The target is an LtfC/p132/Gp6 beta-sandwich domain-containing protein, of which the sequence here may be a single domain.

Target sequence: MDYTDIGAPQQRIRIWLKRGSPLRFALSPVTLPAGATVTLEAGARSFPATVTADSVSWRIEPADADLIPDRAVVRIRCMFLDDPTTVEPWLKGVVARDD

The site takes in the target's strand residues Arg12 to Leu17, Leu23 to Leu27 and Leu91, along with loop residues Thr4, Ile6, Gln11, Pro22 and Ser28 to Val30. The binder is a 126-residue nanobody, numbered sequentially rather than by an antibody scheme.

Starting nanobody: QVQLQESGGGLVQAGGSLRLSCAASGGTSDIDAMAWFRQAPGKAREFAAGIDWDDGETDYEDSVKGRFTISRDNAKNTMYLQMNSLKPEDTAVYYCAAGENGEVKSLGLLQLYHYWGKGTQVTVSS

Backbone model:
Amino acid sequence: MDYTDIGAPQQRIRIWLKRGSPLRFALSPVTLPAGATVTLEAGARSFPATVTADSVSWRIEPADADLIPDRAVVRIRCMFLDDPTTVEPWLKGVVARDD
Amino acid sequence: QVQLQESGGGLVQAGGSLRLSCAASGGTSDIDAMAWFRQAPGKAREFAAGIDWDDGETDYEDSVKGRFTISRDNAKNTMYLQMNSLKPEDTAVYYCAAGENGEVKSLGLLQLYHYWGKGTQVTVSS
Repeated sequence: MDYTDIGAPQQRIRIWLKRGSPLRFALSPVTLPAGATVTLEAGARSFPATVTADSVSWRIEPADADLIPDRAVVRIRCMFLDDPTTVEPWLKGVVARDD
Repeated sequence: QVQLQESGGGLVQAGGSLRLSCAASGGTSDIDAMAWFRQAPGKAREFAAGIDWDDGETDYEDSVKGRFTISRDNAKNTMYLQMNSLKPEDTAVYYCAAGENGEVKSLGLLQLYHYWGKGTQVTVSS
């Protein structure tokens, strides 16, 4: 198995948002166990990823993306379907706006 | 459609130096990050060094800081990795990677890179 890890602690994700544009991106390759989910939190808002066989992705429409404030903290987390449930933090970062 | 070609790998004694090159060709206008990842036998591919293709900011894995220097020549669409004070632990296949991520950036995150070279072997003998 490839031991590629998402969420290396030294790296930060930065997301630049522009008013009127959707936020779209994907992490690939990513293979998850059945039932696992991934969520992007930004400020007080939470957005589930679309999970495919080899990727996780987001499309957050301007109606939602425009509401995320400048400098909002971003967290991406994976929740596994375990007993007990495992939550694995993947990425942390910040939103920047220049609109 | 972006093509990446590594060169400069080889055999070197511990304490020696090598310079890797990665030439990018094809539809390169949207590349916004480039990096070197490395994979030792039996291990996962891991980040070594990256460079923001827009502003030139760099990042390094802790184990190579101070020994490796990543740089670019925008006129040639070429990235370089100067590797000094090489150790046997640096033995790996070194892969060039390039990303087109627009407004999302993390230089060390393998999953944000879309184009990959075939790799070049670096072997450091003790």

Nothing here has been measured: all structures and effects on binding are computed predictions.

The starting nanobody meets the target through CDR3. Its Glu103, Lys105 and Gln111 form backbone-to-backbone hydrogen bonds with the target's Trp16, Arg14 and Ser28, respectively, and its Ser106 bonds to the backbone of target Arg12. Among the binder's nonpolar side chains, Val104 rests against the target's Ile13 and Phe25, Leu109 against Leu91, and Leu112 against Leu27. Each candidate is built on the running best and compared with it.

Ser106Tyr, in CDR3, is predicted to bind much more weakly. The serine's hydrogen bond to the target's Arg12 backbone gives way to a complex that cannot be placed reliably. A rigid aromatic ring may fit poorly beside this strand.

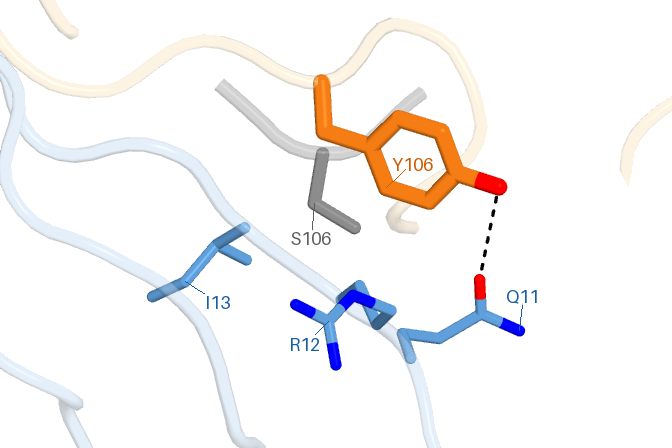
Ser106Tyr beside target Gln11, Arg12 and Ile13, with the old side chain gray, the new one orange and target residues blue. In every panel, a dashed line is a polar contact in that particular model; the discussion ignores those that don't recur across predictions.

With Gly102Ser, also in CDR3, predicted binding is tighter, and this becomes the running best. Neither residue touches the target consistently. Nearby, binder Val104 gains the target's Ile15 and Ser106 gains Ile13, while Glu103 stops leaning on Trp16. Replacing a flexible glycine may steady the loop.

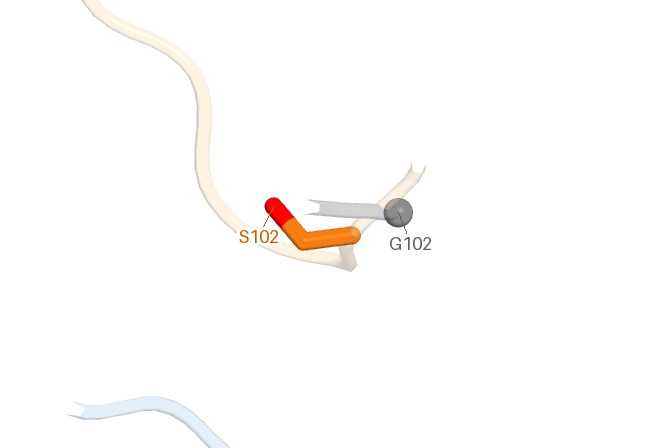
Gly102Ser, with no target residue near enough to draw.

The Gly99Gln candidate is predicted to bind more tightly and is carried forward. This CDR3 position has no lasting target contact before or after, so the effect is probably on loop shape. Binder Glu103 now bonds to the target's Arg24 backbone, and binder His114 settles against target Ala26, bonding to its backbone.

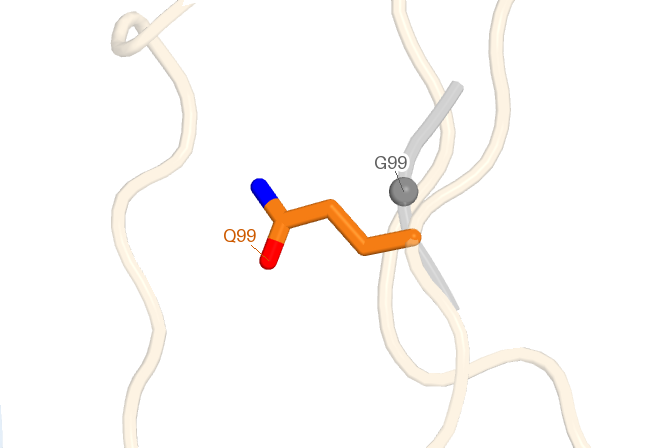
Gly99Gln, with no target residue in drawing range.

Leu109Arg gives much weaker predicted binding. Arginine still touches the target's Gln11 and Leu91, as leucine does, but binder Ser106 loses its bond to target Arg12. A charged group is probably a poor neighbor for the nonpolar Leu91.

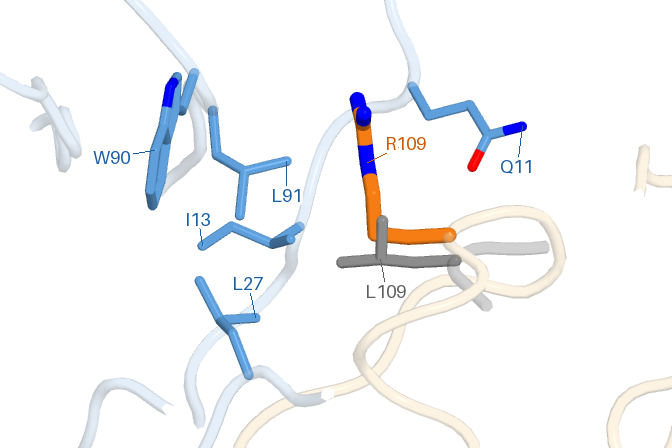
Leu109Arg among target Gln11, Ile13, Leu27, Trp90 and Leu91.

Lys105Trp is predicted to bind more weakly. This CDR3 residue keeps its backbone pairing with the target's Arg14, and the new ring also lies against that arginine. The contacts do not explain the decline.

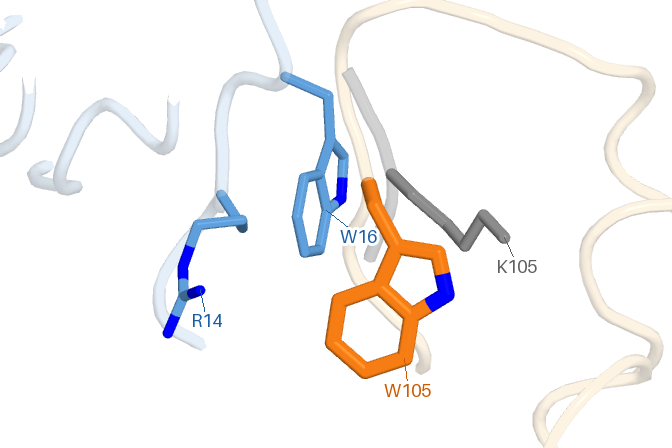
Lys105Trp beside target Arg14 and Trp16.

For Leu112Glu, the prediction is much weaker binding. The leucine sits against the target's Leu27, whereas the glutamate candidate has no dependable placement. Burying a carboxylate against a hydrocarbon side chain is likely to be costly.

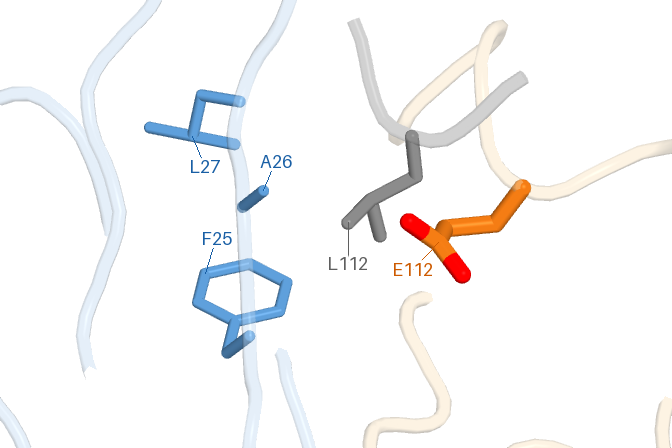
Leu112Glu beside target Phe25, Ala26 and Leu27.

Leu109Ser + Leu112Phe is predicted to bind much more weakly. The original leucines cover the target's Gln11, Leu91 and Leu27, and without them no clear binding arrangement emerges. Serine offers less nonpolar surface and phenylalanine a different shape; either could be responsible.

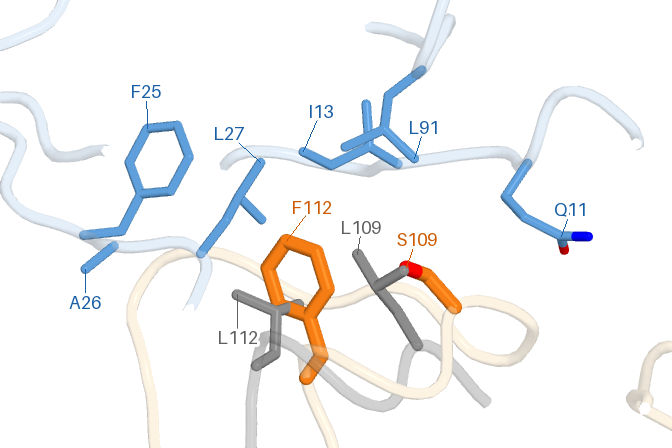
Leu109Ser + Leu112Phe with target Gln11, Ile13, Phe25, Ala26, Leu27 and Leu91.

Weaker binding is predicted for Glu57Trp + Glu103Leu. In CDR2, Glu57 only grazes the target's Arg14, and tryptophan finds no consistent partner. Leu103 keeps the backbone pairing with target Trp16 and touches Trp16 and Leu23, but lacks glutamate's bond to the Arg24 backbone. That loss may matter, though the two changes cannot be separated.

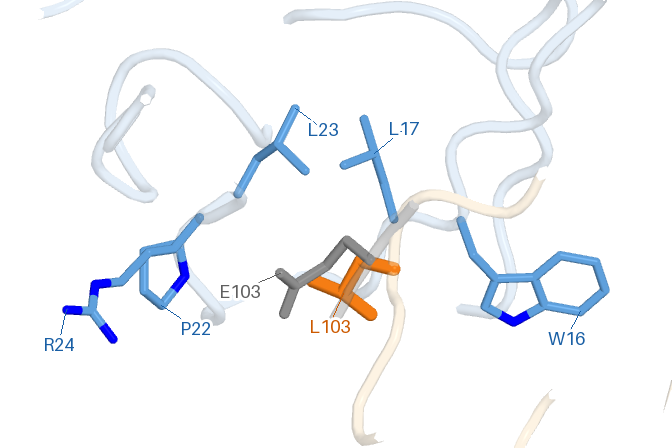
Glu103Leu with target Trp16, Leu17, Pro22, Leu23 and Arg24.

Glu57Tyr + Val104Ile is also predicted to bind more weakly. Tyr57 gives up the faint contact with target Arg14. Ile104 covers the target's Ile13, Ile15 and Phe25, much as valine does, and binder His114 gains a bond to target Ser28. These contacts show no clear cause.

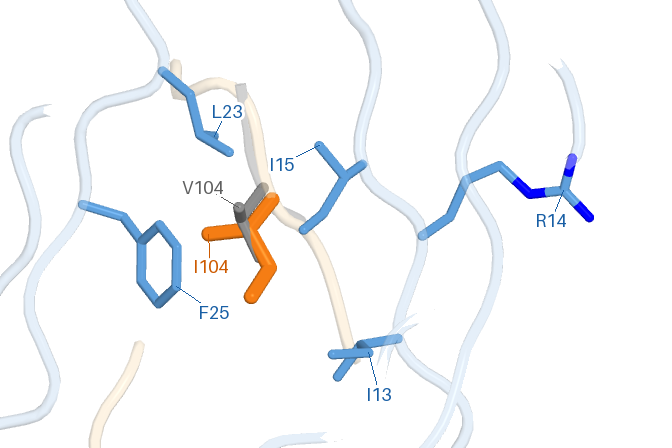
Val104Ile with target Ile13, Arg14, Ile15, Leu23 and Phe25.

Tyr113Asn lowers predicted binding sharply. Both side chains merely brush the target's Ser28, yet binder Glu103 loses its bond to target Arg24 and binder His114 loses its hold on target Ala26. The tyrosine probably supports CDR3 from within the nanobody.

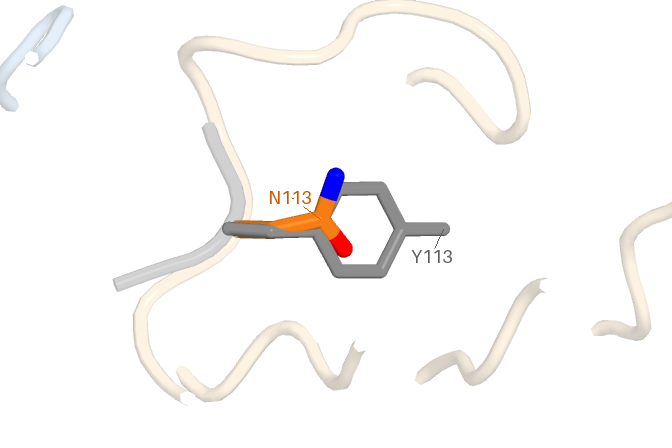
Tyr113Asn, with no target residue close enough to show.

Ser102Ile + Lys105Arg is predicted to bind much more weakly. Beforehand, Ser102 skims the target's Arg24 and Phe25, and Lys105 pairs with the Arg14 backbone. Afterwards the complex is too uncertain to read. A branched side chain might crowd position 102, but neither change is isolated.

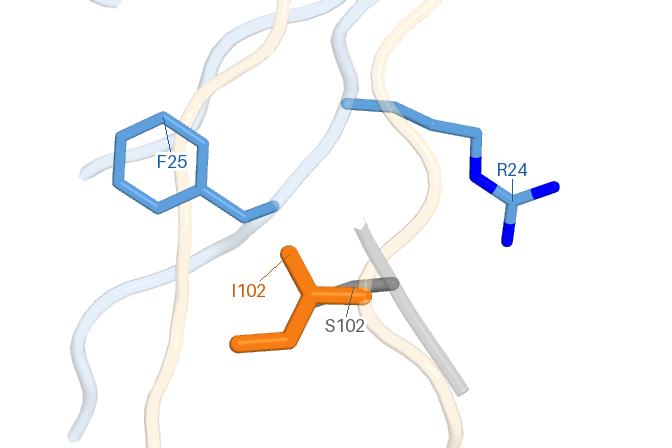
Ser102Ile, overlaid on the earlier design's pose, beside target Arg24 and Phe25.

With Leu110Gln, the nanobody is predicted to bind more weakly. This CDR3 residue trades light contact with the target's Ser28 and Pro29 for equally light contact with Met1, and binder Glu103 loses its bond to target Arg24. Leucine may help position the loop.

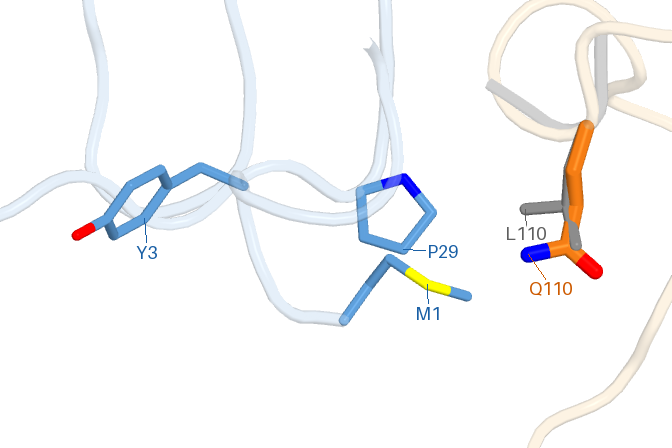
Leu110Gln with target Met1, Tyr3 and Pro29.

Glu103Asn + Ser106Lys is predicted to bind more tightly and becomes the running best. Asn103 stays against the target's Leu23 and now pairs backbone to backbone with both Trp16 and Arg24, bonding to their backbones through its side chain too. An amide suits such a position because it both donates and accepts hydrogen bonds. Lys106 keeps the bond to target Arg12 and lays its long chain along Gln11, Arg12 and Ile13. Binder Ser102 gains the target's Phe25, while Lys105 loses its pairing with Arg14. The gain belongs to the two changes together.

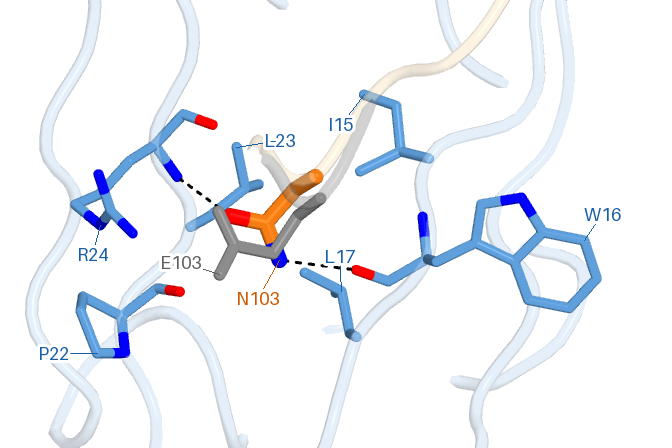
Glu103Asn with target Ile15, Trp16, Leu17, Pro22, Leu23 and Arg24.

Asn103Tyr leads to much weaker predicted binding. Tyrosine keeps the backbone pairing with target Trp16 and the contact with Leu23, but none of asparagine's other bonds. Binder Ser102, Val104 and Lys106 each lose a contact as well. Binder Lys105 regains the target's Arg14 and Trp16, and Glu57 forms a salt bridge with Arg14, evidently without compensating.

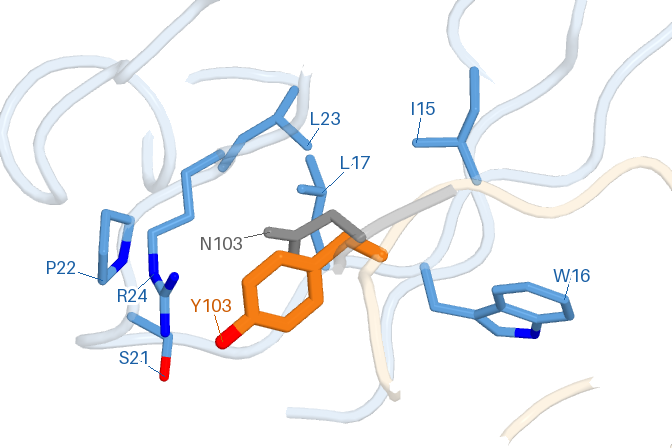
Asn103Tyr with target Ile15, Trp16, Leu17, Ser21, Pro22, Leu23 and Arg24.

The Asn103Gln candidate is predicted to bind more weakly. Its amide bonds to the target's Pro22 and Arg24 backbones instead of Trp16 and Arg24, and backbone pairing survives only with Trp16. Binder Lys105 regains target Arg14, but Lys106 loses Arg12 and Ser102 loses Phe25. The extra methylene appears to spoil the spacing.

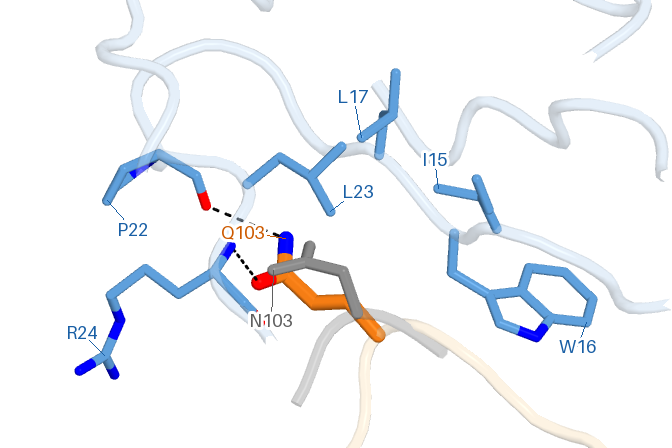
Asn103Gln with target Ile15, Trp16, Leu17, Pro22, Leu23 and Arg24.

Lys106Tyr is predicted to bind much more weakly. Tyrosine touches and bonds to the target's Gln11 but gives up Arg12 and Ile13, and a new bond from binder His114 to target Ser28 does not make up for it. As with Ser106Tyr, the ring seems unable to follow the strand.

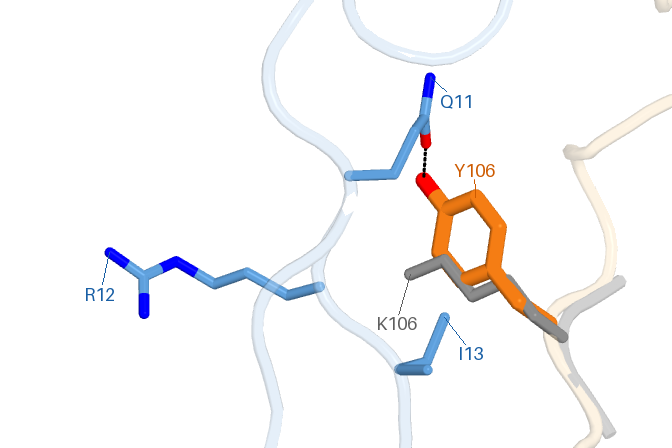
Lys106Tyr beside target Gln11, Arg12 and Ile13.

Predicted binding is weaker for Leu109Ala + Leu110Phe. Phe110 makes firmer contact with the target's Pro29, and binder Asn101 gains a bond to target Arg24. However, Ala109 no longer reaches the target's Gln11 or Leu91, and binder Lys106 slips off Ile13. The lost leucine contact is a plausible cause, though the pair does not prove it.

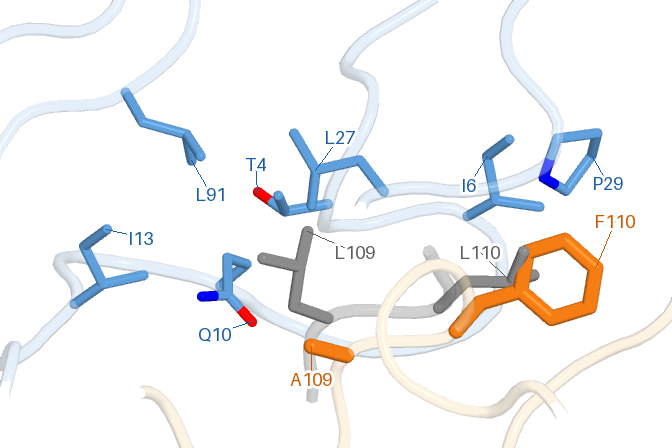
Leu109Ala + Leu110Phe with target Thr4, Ile6, Gln10, Ile13, Leu27, Pro29 and Leu91.

Ser102Asp + Lys105Trp is predicted to bind much more weakly. Asp102 stays against the target's Phe25, while Trp105 pairs with the Arg14 backbone and covers Arg14 and Trp16. Binder Glu57 and His114 add polar contacts, but Lys106 loses target Arg12 and Leu109 loses Gln11. Lys105Trp alone is unfavorable on an earlier design, so the aspartate's share is unclear.

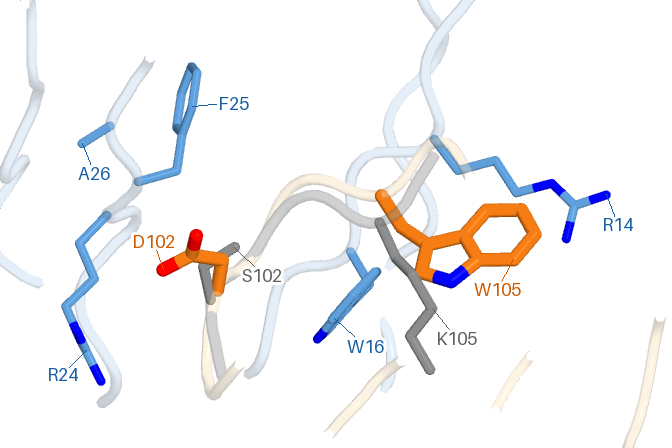
Ser102Asp + Lys105Trp with target Arg14, Trp16, Arg24, Phe25 and Ala26.

The best design overall carries Gly99Gln + Gly102Ser + Glu103Asn + Ser106Lys. It is predicted to bind much more tightly than the starting nanobody, with a confidently modelled interface.

Final nanobody: QVQLQESGGGLVQAGGSLRLSCAASGGTSDIDAMAWFRQAPGKAREFAAGIDWDDGETDYEDSVKGRFTISRDNAKNTMYLQMNSLKPEDTAVYYCAAQENSNVKKLGLLQLYHYWGKGTQVTVSS

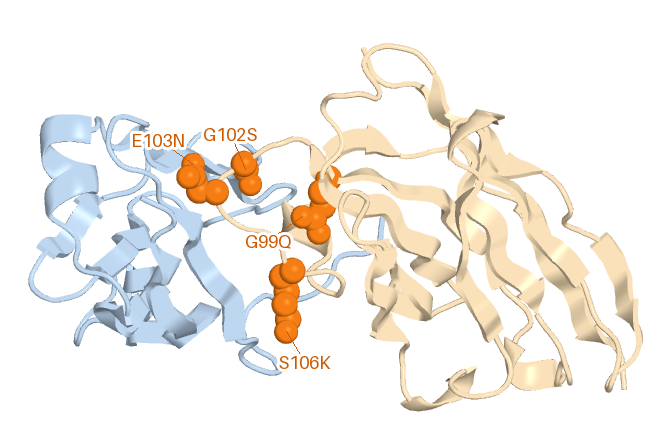
The final complex, with the target pale blue, the binder pale orange and side chains that differ from the start as orange spheres.

The predictions favor a CDR3 that bonds to the target's exposed backbone while covering its nonpolar side chains. At binder position 103 they favor a short amide bridging target Trp16 and Arg24, and at 106 a slender residue such as lysine that keeps the bond to Arg12. Binder Gln111 and His114, left unvaried, extend the backbone bonding to the target's Ser28 and Ala26. The nonpolar contacts come from aliphatic residues: binder Val104 on target Ile13, Ile15 and Phe25, Leu109 on Leu91, and Leu112 on Leu27. Gln99, Ser102, Leu110 and Tyr113 are also favored in the binder, probably for shaping the loop.

The predictions disfavor tyrosine at binder positions 103 and 106, tryptophan at 105, and charge at 109 or 112. Against this target, added side-chain contact does not by itself improve predicted binding, and it is a poor trade when the backbone bonds to Arg12 or Arg24 are lost.